# Minibinder mutations against a GAF domain-containing protein

The target was a GAF domain-containing protein.

Target sequence: MTDYALLARQLRALLDTRDWLTNSAQTSAFLMQELPELNWVGFYLQRQPQVLSLGPFQGKPACHPIPFSKGVCGAAARSRQTQRVDDVHAIADHIACDSASQSELVVPVIAEDGELWGVLDLDSPVTGRFSAEDQNGIEGLIEVFREQTELRSQP

Starting binder: QRRERTEEEDDELIELYVRLIRRYAGNPAKVRGLKNQLRRVLREKQRKQGSSRDVDEEIEELLQ

Backbone model:
Amino acid sequence: MTDYALLARQLRALLDTRDWLTNSAQTSAFLMQELPELNWVGFYLQRQPQVLSLGPFQGKPACHPIPFSKGVCGAAARSRQTQRVDDVHAIADHIACDSASQSELVVPVIAEDGELWGVLDLDSPVTGRFSAEDQNGIEGLIEVFREQTELRSQP
Amino acid sequence: QRRERTEEEDDELIELYVRLIRRYAGNPAKVRGLKNQLRRVLREKQRKQGSSRDVDEEIEELLQ
């Protein structure tokens, strides 16, 4: 189905600068273009302690800011572990920014100094859109993003 | 500050843009933009190889 090895090579080639703004914008557009059944994909950045600020994205206008205490994005930021939610309406802590979203994957992005830089957030209007294979593949794409990009803990 | 792509990375981008041009063949504005990106990659690849081929002819070959 999705060829994540190919996507990783293509993303690496696409990200031809070290600049986080450029690379997060390109990554968001690339993912929206290449992964089917997404209605939103983008980055939230920790620009102040314990708060996620809206970064580059593709899709409809989004919620902001997101404190670490709230939502799937907050959970990813707090735990520093990917959050894969098959049905956003089955969880109490979901922030419903777009009523069309049914499933969500949020991948934490760790800066070069080991601190949380931000999260990549993907939403889909299809329940169960993100399998374990999708999680692993998208985590691999974030590894490419981290390798190509100069990430400091306060963008 | 751009880094220089390897030949393999150039080839990966060429493949990506060719596939996108075919995917969006019904959208002339998107095809124009994608062709502009493909030209840029081909010119950069040619510069590194010392080639002076006509990039528009090369694009036509790739799309066939």

All structures and binding outcomes described here were predicted by computation, and none was measured.

## Step 1: p.Glu9Met

The mutation p.Glu9Met, in the binder's first helix, ranked far worse than the starting design, which remained the reference. Glu9 had rested against target Ala13, whereas the methionine variant could not be placed reliably on the target. Methionine would ordinarily suit an alanine neighbour, so that contact did not explain the loss.

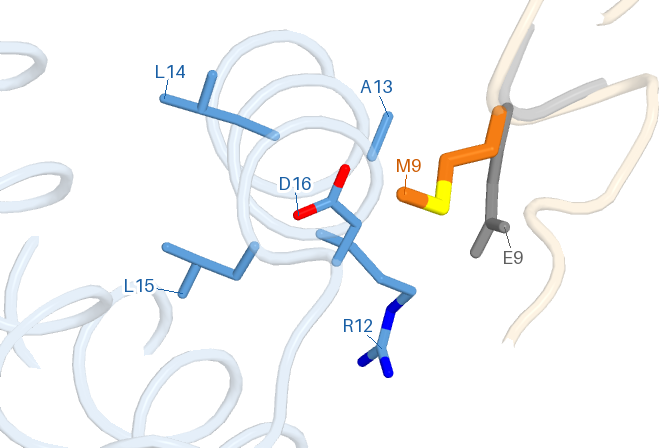
The p.Glu9Met variant overlaid on the reference pose, with the old side chain gray, the new one orange and target residues Arg12 to Asp16 blue. Here and below, any dashes link polar atoms that lie close in one sampled model; only those that persist from model to model count as bonds in the text.

## Step 2: p.Arg23Gln and p.Arg40Gln

Together, p.Arg23Gln in the first helix and p.Arg40Gln in the second ranked better, and both entered the reference. Arg23 had formed a salt bridge with target Glu34 and a hydrogen bond to the backbone of target Gln33, while Arg40 had only grazed target Asp16. Neither glutamine held a lasting contact, and binder Arg19 lost its hydrogen bond to target Gln10. These losses did not account for the gain, and neither mutation could be credited alone.

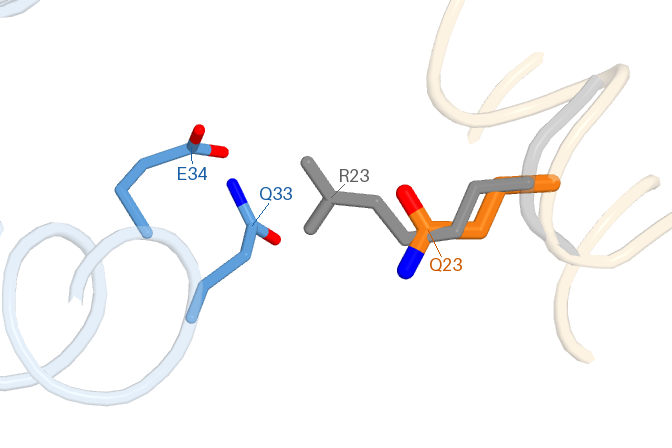
The p.Arg23Gln site beside target Gln33 and Glu34.

## Step 3: p.Leu13Phe and p.Leu16Thr

Pairing p.Leu13Phe with p.Leu16Thr gave a far worse ranking, and both were dropped. From the first helix, Leu13 had lain against target Ala13 and Leu14, and Leu16 against target Gln10 and Phe30. No dependable binding arrangement emerged for the variant. A bulky ring at one position, a short polar side chain at the other, or both may have disrupted this largely hydrophobic fit.

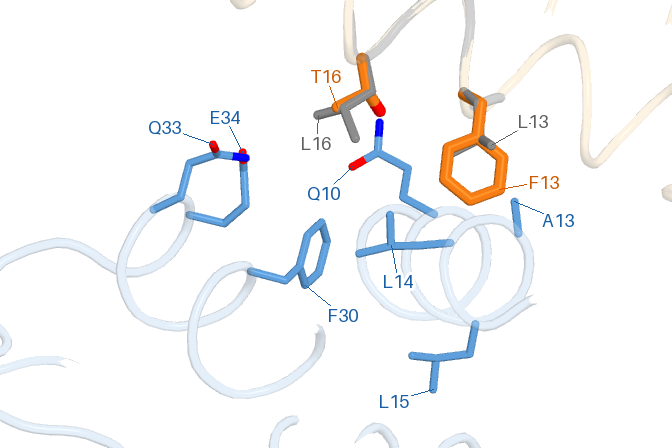
The p.Leu13Phe and p.Leu16Thr variant overlaid on the reference pose, near target Gln10, Ala13, Leu14 and Phe30.

## Step 4: p.Leu20Val

With p.Leu20Val, further along the first helix, the design ranked far worse, so leucine stayed. Leu20 had packed against target Gln33, and with valine the binder's placement became uncertain. Valine is also hydrophobic, but its shorter reach or lower helix propensity may have mattered.

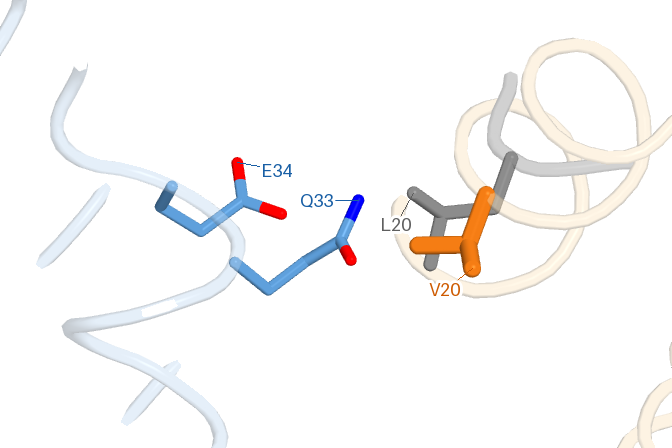
The p.Leu20Val site with target Gln33 and Glu34.

## Step 5: p.Leu13Tyr

On its own, p.Leu13Tyr ranked far worse and was not kept. The leucine's packing against target Ala13 and Leu14 gave way to a poorly defined complex. This suggested too little room for an aromatic ring, in keeping with the earlier pair that contained phenylalanine.

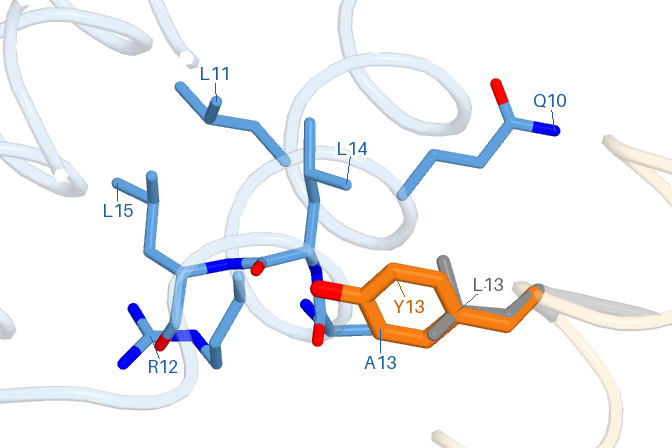
The p.Leu13Tyr variant overlaid on the reference pose, beside target residues Gln10 to Leu15.

## Step 6: p.Arg2Tyr and p.Arg19Asn

Combining p.Arg2Tyr in the N-terminal loop with p.Arg19Asn in the first helix ranked worse, leaving the reference unchanged. Binder Arg2 and Arg19 had made salt bridges with target Asp16 and Glu34, respectively. The variant sat differently, with Tyr2 against target Pro61 and Ala62 and Asn19 lacking a consistent partner. The new packing apparently did not compensate for the lost charge pairs, although the mutations' separate effects were unresolved.

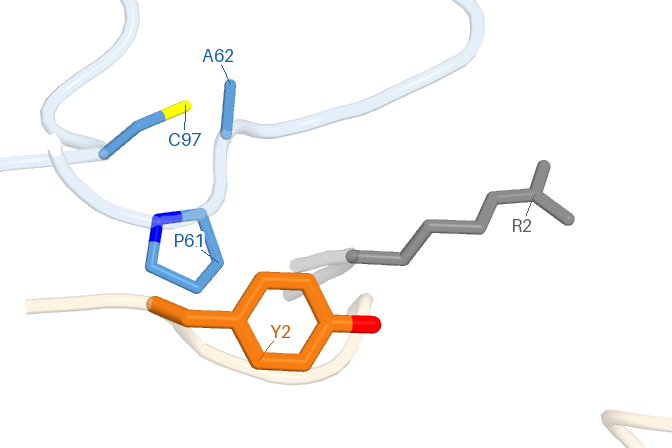
The p.Arg2Tyr site near target Pro61, Ala62 and Cys97, with the old binder overlaid on the new pose.

## Step 7: p.Leu16Gln

The p.Leu16Gln variant ranked far worse and was set aside. Binder Leu16 had covered target Gln10 and Phe30, but glutamine yielded no trustworthy placement. A polar amide was probably a poor substitute against the phenylalanine ring, an interpretation that also fitted the earlier pair containing threonine.

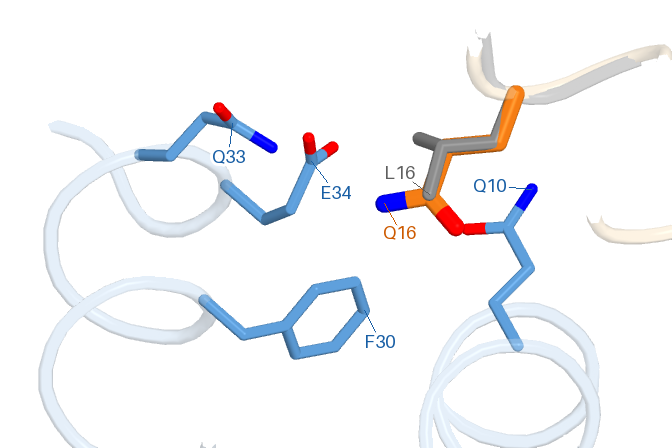
The p.Leu16Gln variant overlaid on the reference pose, with target Gln10, Phe30, Gln33 and Glu34.

## Step 8: p.Asn36Ser

After p.Asn36Ser, in the second helix, the ranking was essentially unchanged, and the reference kept asparagine. Neither side chain engaged the target consistently, which probably explained why exchanging these small polar residues mattered so little.

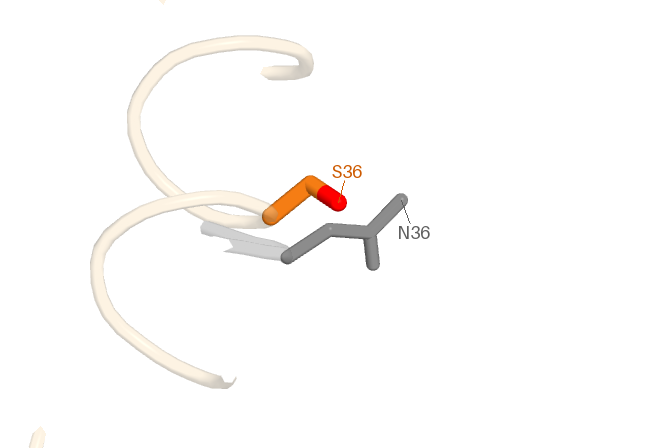
The p.Asn36Ser site, with no target residue near enough to be drawn.

## Step 9: p.Arg19His

Introducing p.Arg19His made the design rank far worse, and arginine was retained. Binder Arg19 had paired with target Glu34, while the histidine variant found no well-defined position. Histidine is shorter and mostly uncharged at neutral pH, so, like asparagine before it, it probably could not sustain the salt bridge.

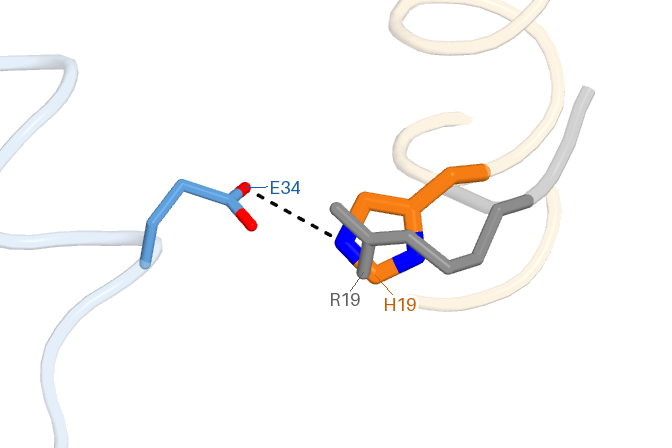
The p.Arg19His site with target Glu34.

## Step 10: p.Glu12Asp

The first-helix mutation p.Glu12Asp ranked better and was carried forward. Like the glutamate, binder Asp12 lay against target Arg9 and formed a salt bridge with it. The unchanged contacts offered no direct explanation, though a shorter acid may have given up less flexibility in making the same pair.

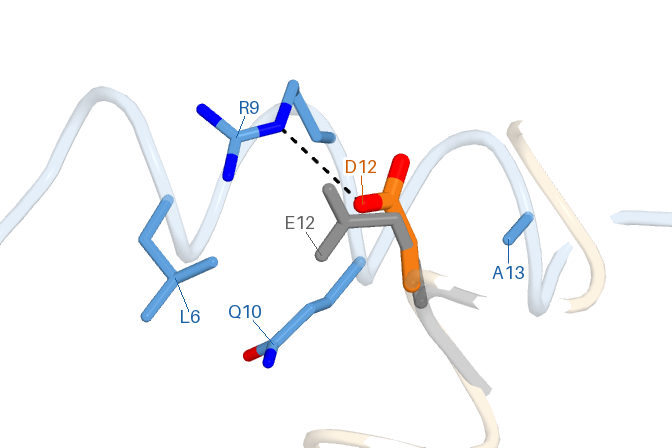
The p.Glu12Asp site among target Leu6, Arg9, Gln10 and Ala13.

## Step 11: p.Arg3Trp and p.Asp12Asn

A design carrying p.Arg3Trp and p.Asp12Asn ranked far worse, and neither was adopted. In the binder's loop, Arg3 had hydrogen-bonded to the backbone of target Arg12 and Leu15, and met target Asp16 through packing and a hydrogen bond between backbones. Binder Asp12 had supplied the charge opposite target Arg9. The variant gave no reliable complex, and disturbing either site could have been responsible.

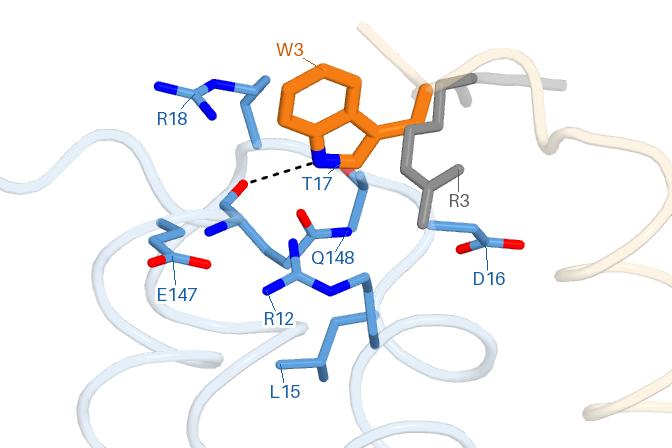
The p.Arg3Trp site with target residues including Arg12, Leu15, Asp16 and Gln148.

## Step 12: p.Arg5Glu and p.Leu20Tyr

The combination of p.Arg5Glu and p.Leu20Tyr ranked far worse, so the reference stood. Arg5, in the binder's loop, had touched target Ala13 and formed a salt bridge with target Asp16, while binder Leu20 had met target Gln33. How the variant would sit was unclear. Charge repulsion near the aspartate and crowding by tyrosine were both plausible, but this step did not separate them.

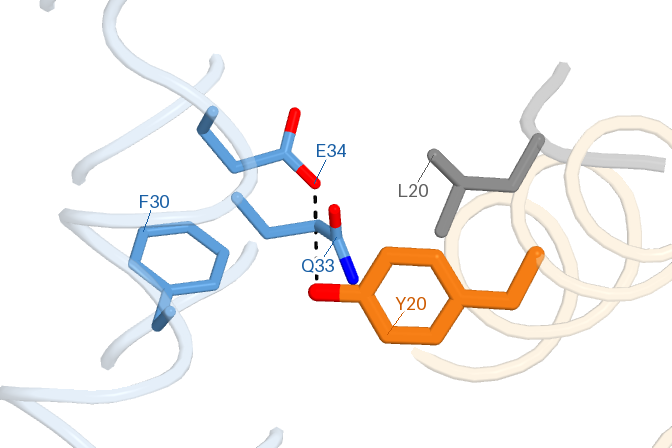
The p.Leu20Tyr site beside target Phe30, Gln33 and Glu34.

## Step 13: p.Asp12Trp

With p.Asp12Trp the ranking was worse, and aspartate remained. Binder Trp12 still leaned on target Arg9, and its backbone hydrogen-bonded to target Gln10, but the salt bridge was gone. Packing alone seemed less suited to this arginine than packing combined with a negative charge.

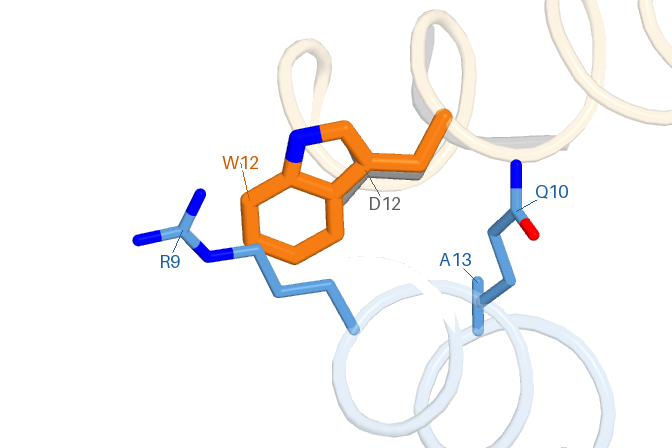
The p.Asp12Trp site with target Arg9, Gln10 and Ala13.

## Step 14: p.Arg3His

The loop mutation p.Arg3His ranked far worse and was discarded. Histidine preserved the packing and main-chain pairing with target Asp16 and added a hydrogen bond to that residue's backbone. However, it lost arginine's bonds to the backbone of target Arg12 and Leu15. Those probably required the reach and hydrogen-bond donors of arginine, which tryptophan could not have matched either.

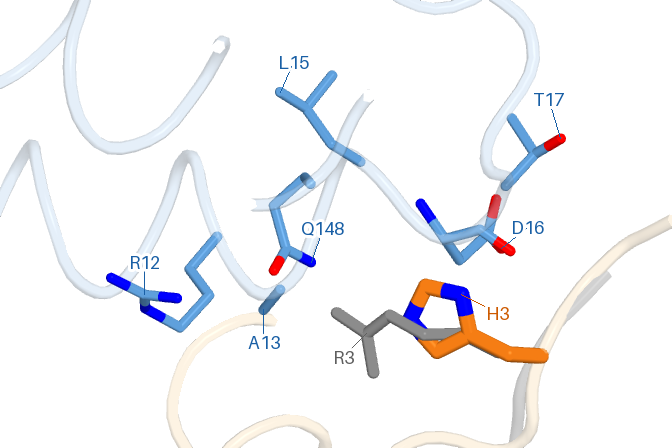
The p.Arg3His site with target residues including Arg12, Leu15, Asp16 and Thr17.

## Step 15: p.Asp10Leu

The design with p.Asp10Leu, in the first helix, ranked better and became the reference. Neither residue made a persistent target contact, but the nearby loop's contacts changed. Binder Arg2 gained packing against target Asp16, and binder Arg5 exchanged its packing against target Ala13 for hydrogen bonds to the backbone of target Ala13 and Leu14. The benefit was probably indirect, perhaps because leucine steadied the helix and helped position the loop.

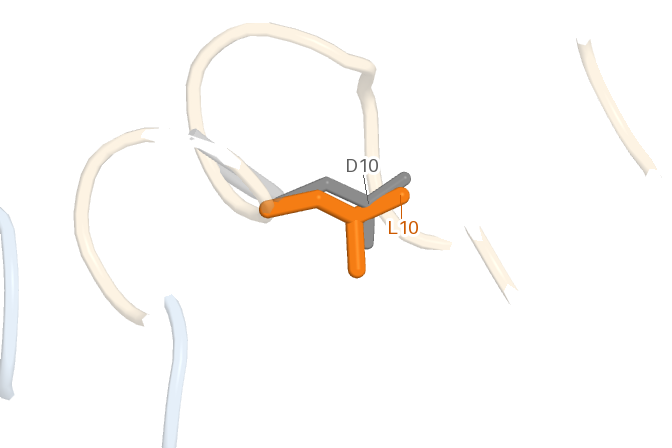
The p.Asp10Leu site, with no target residue close enough to appear.

## Step 16: p.Arg2Gly

The p.Arg2Gly variant ranked far worse and did not replace the reference. Binder Arg2 had both packed against target Asp16 and formed a salt bridge with it, whereas glycine only brushed it. Losing that charge pair, as also happened in the tyrosine variant, was a likely cause, and glycine may also have loosened the loop.

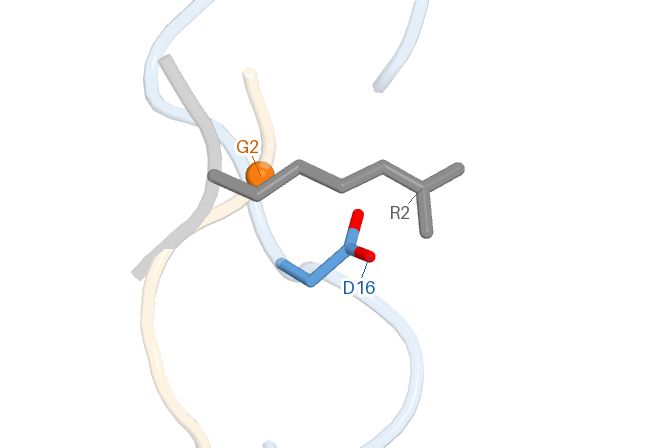
The p.Arg2Gly site beside target Asp16.

## The final design and what the predictions favored

The best design carried p.Asp10Leu, p.Glu12Asp, p.Arg23Gln and p.Arg40Gln. It ranked far better than the start, and its interface was predicted with confidence.

Final binder: QRRERTEEELDDLIELYVRLIRQYAGNPAKVRGLKNQLRQVLREKQRKQGSSRDVDEEIEELLQ

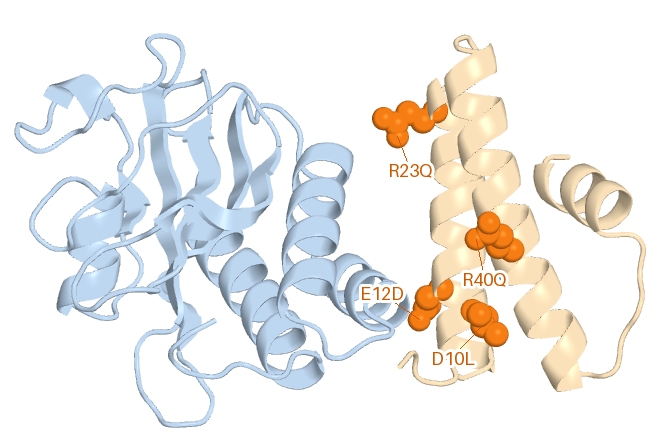
The whole final complex, with the target pale blue, the binder pale orange and side chains that differ from the start shown as orange spheres.

The predictions favored an arginine-rich binder loop around target Asp16. Binder Arg2 and Arg5 supplied salt bridges, while Arg3 and Arg5 hydrogen-bonded to the neighbouring target backbone. Single mutations supported keeping arginine at positions 2 and 3, but position 5 was changed only in a pair.

Along the binder's first helix, they favored leucine at positions 13, 16 and 20, facing target Ala13 and Leu14, Gln10 and Phe30, and Gln33, respectively. Complementary charges flanked this strip: an acid at binder position 12, preferably aspartate, for target Arg9, and binder Arg19 for target Glu34. Binder Glu9 was preferred to methionine for unclear reasons, and binder Glu15, which lay against target Leu6, was never varied.

Changes that the predictions disfavored included removing those charge pairs and putting aromatic, polar or shorter side chains in the leucine strip. Gains came instead from shortening an acid that kept its salt bridge, from a paired replacement of arginines with glutamine, and from a leucine outside the contact surface.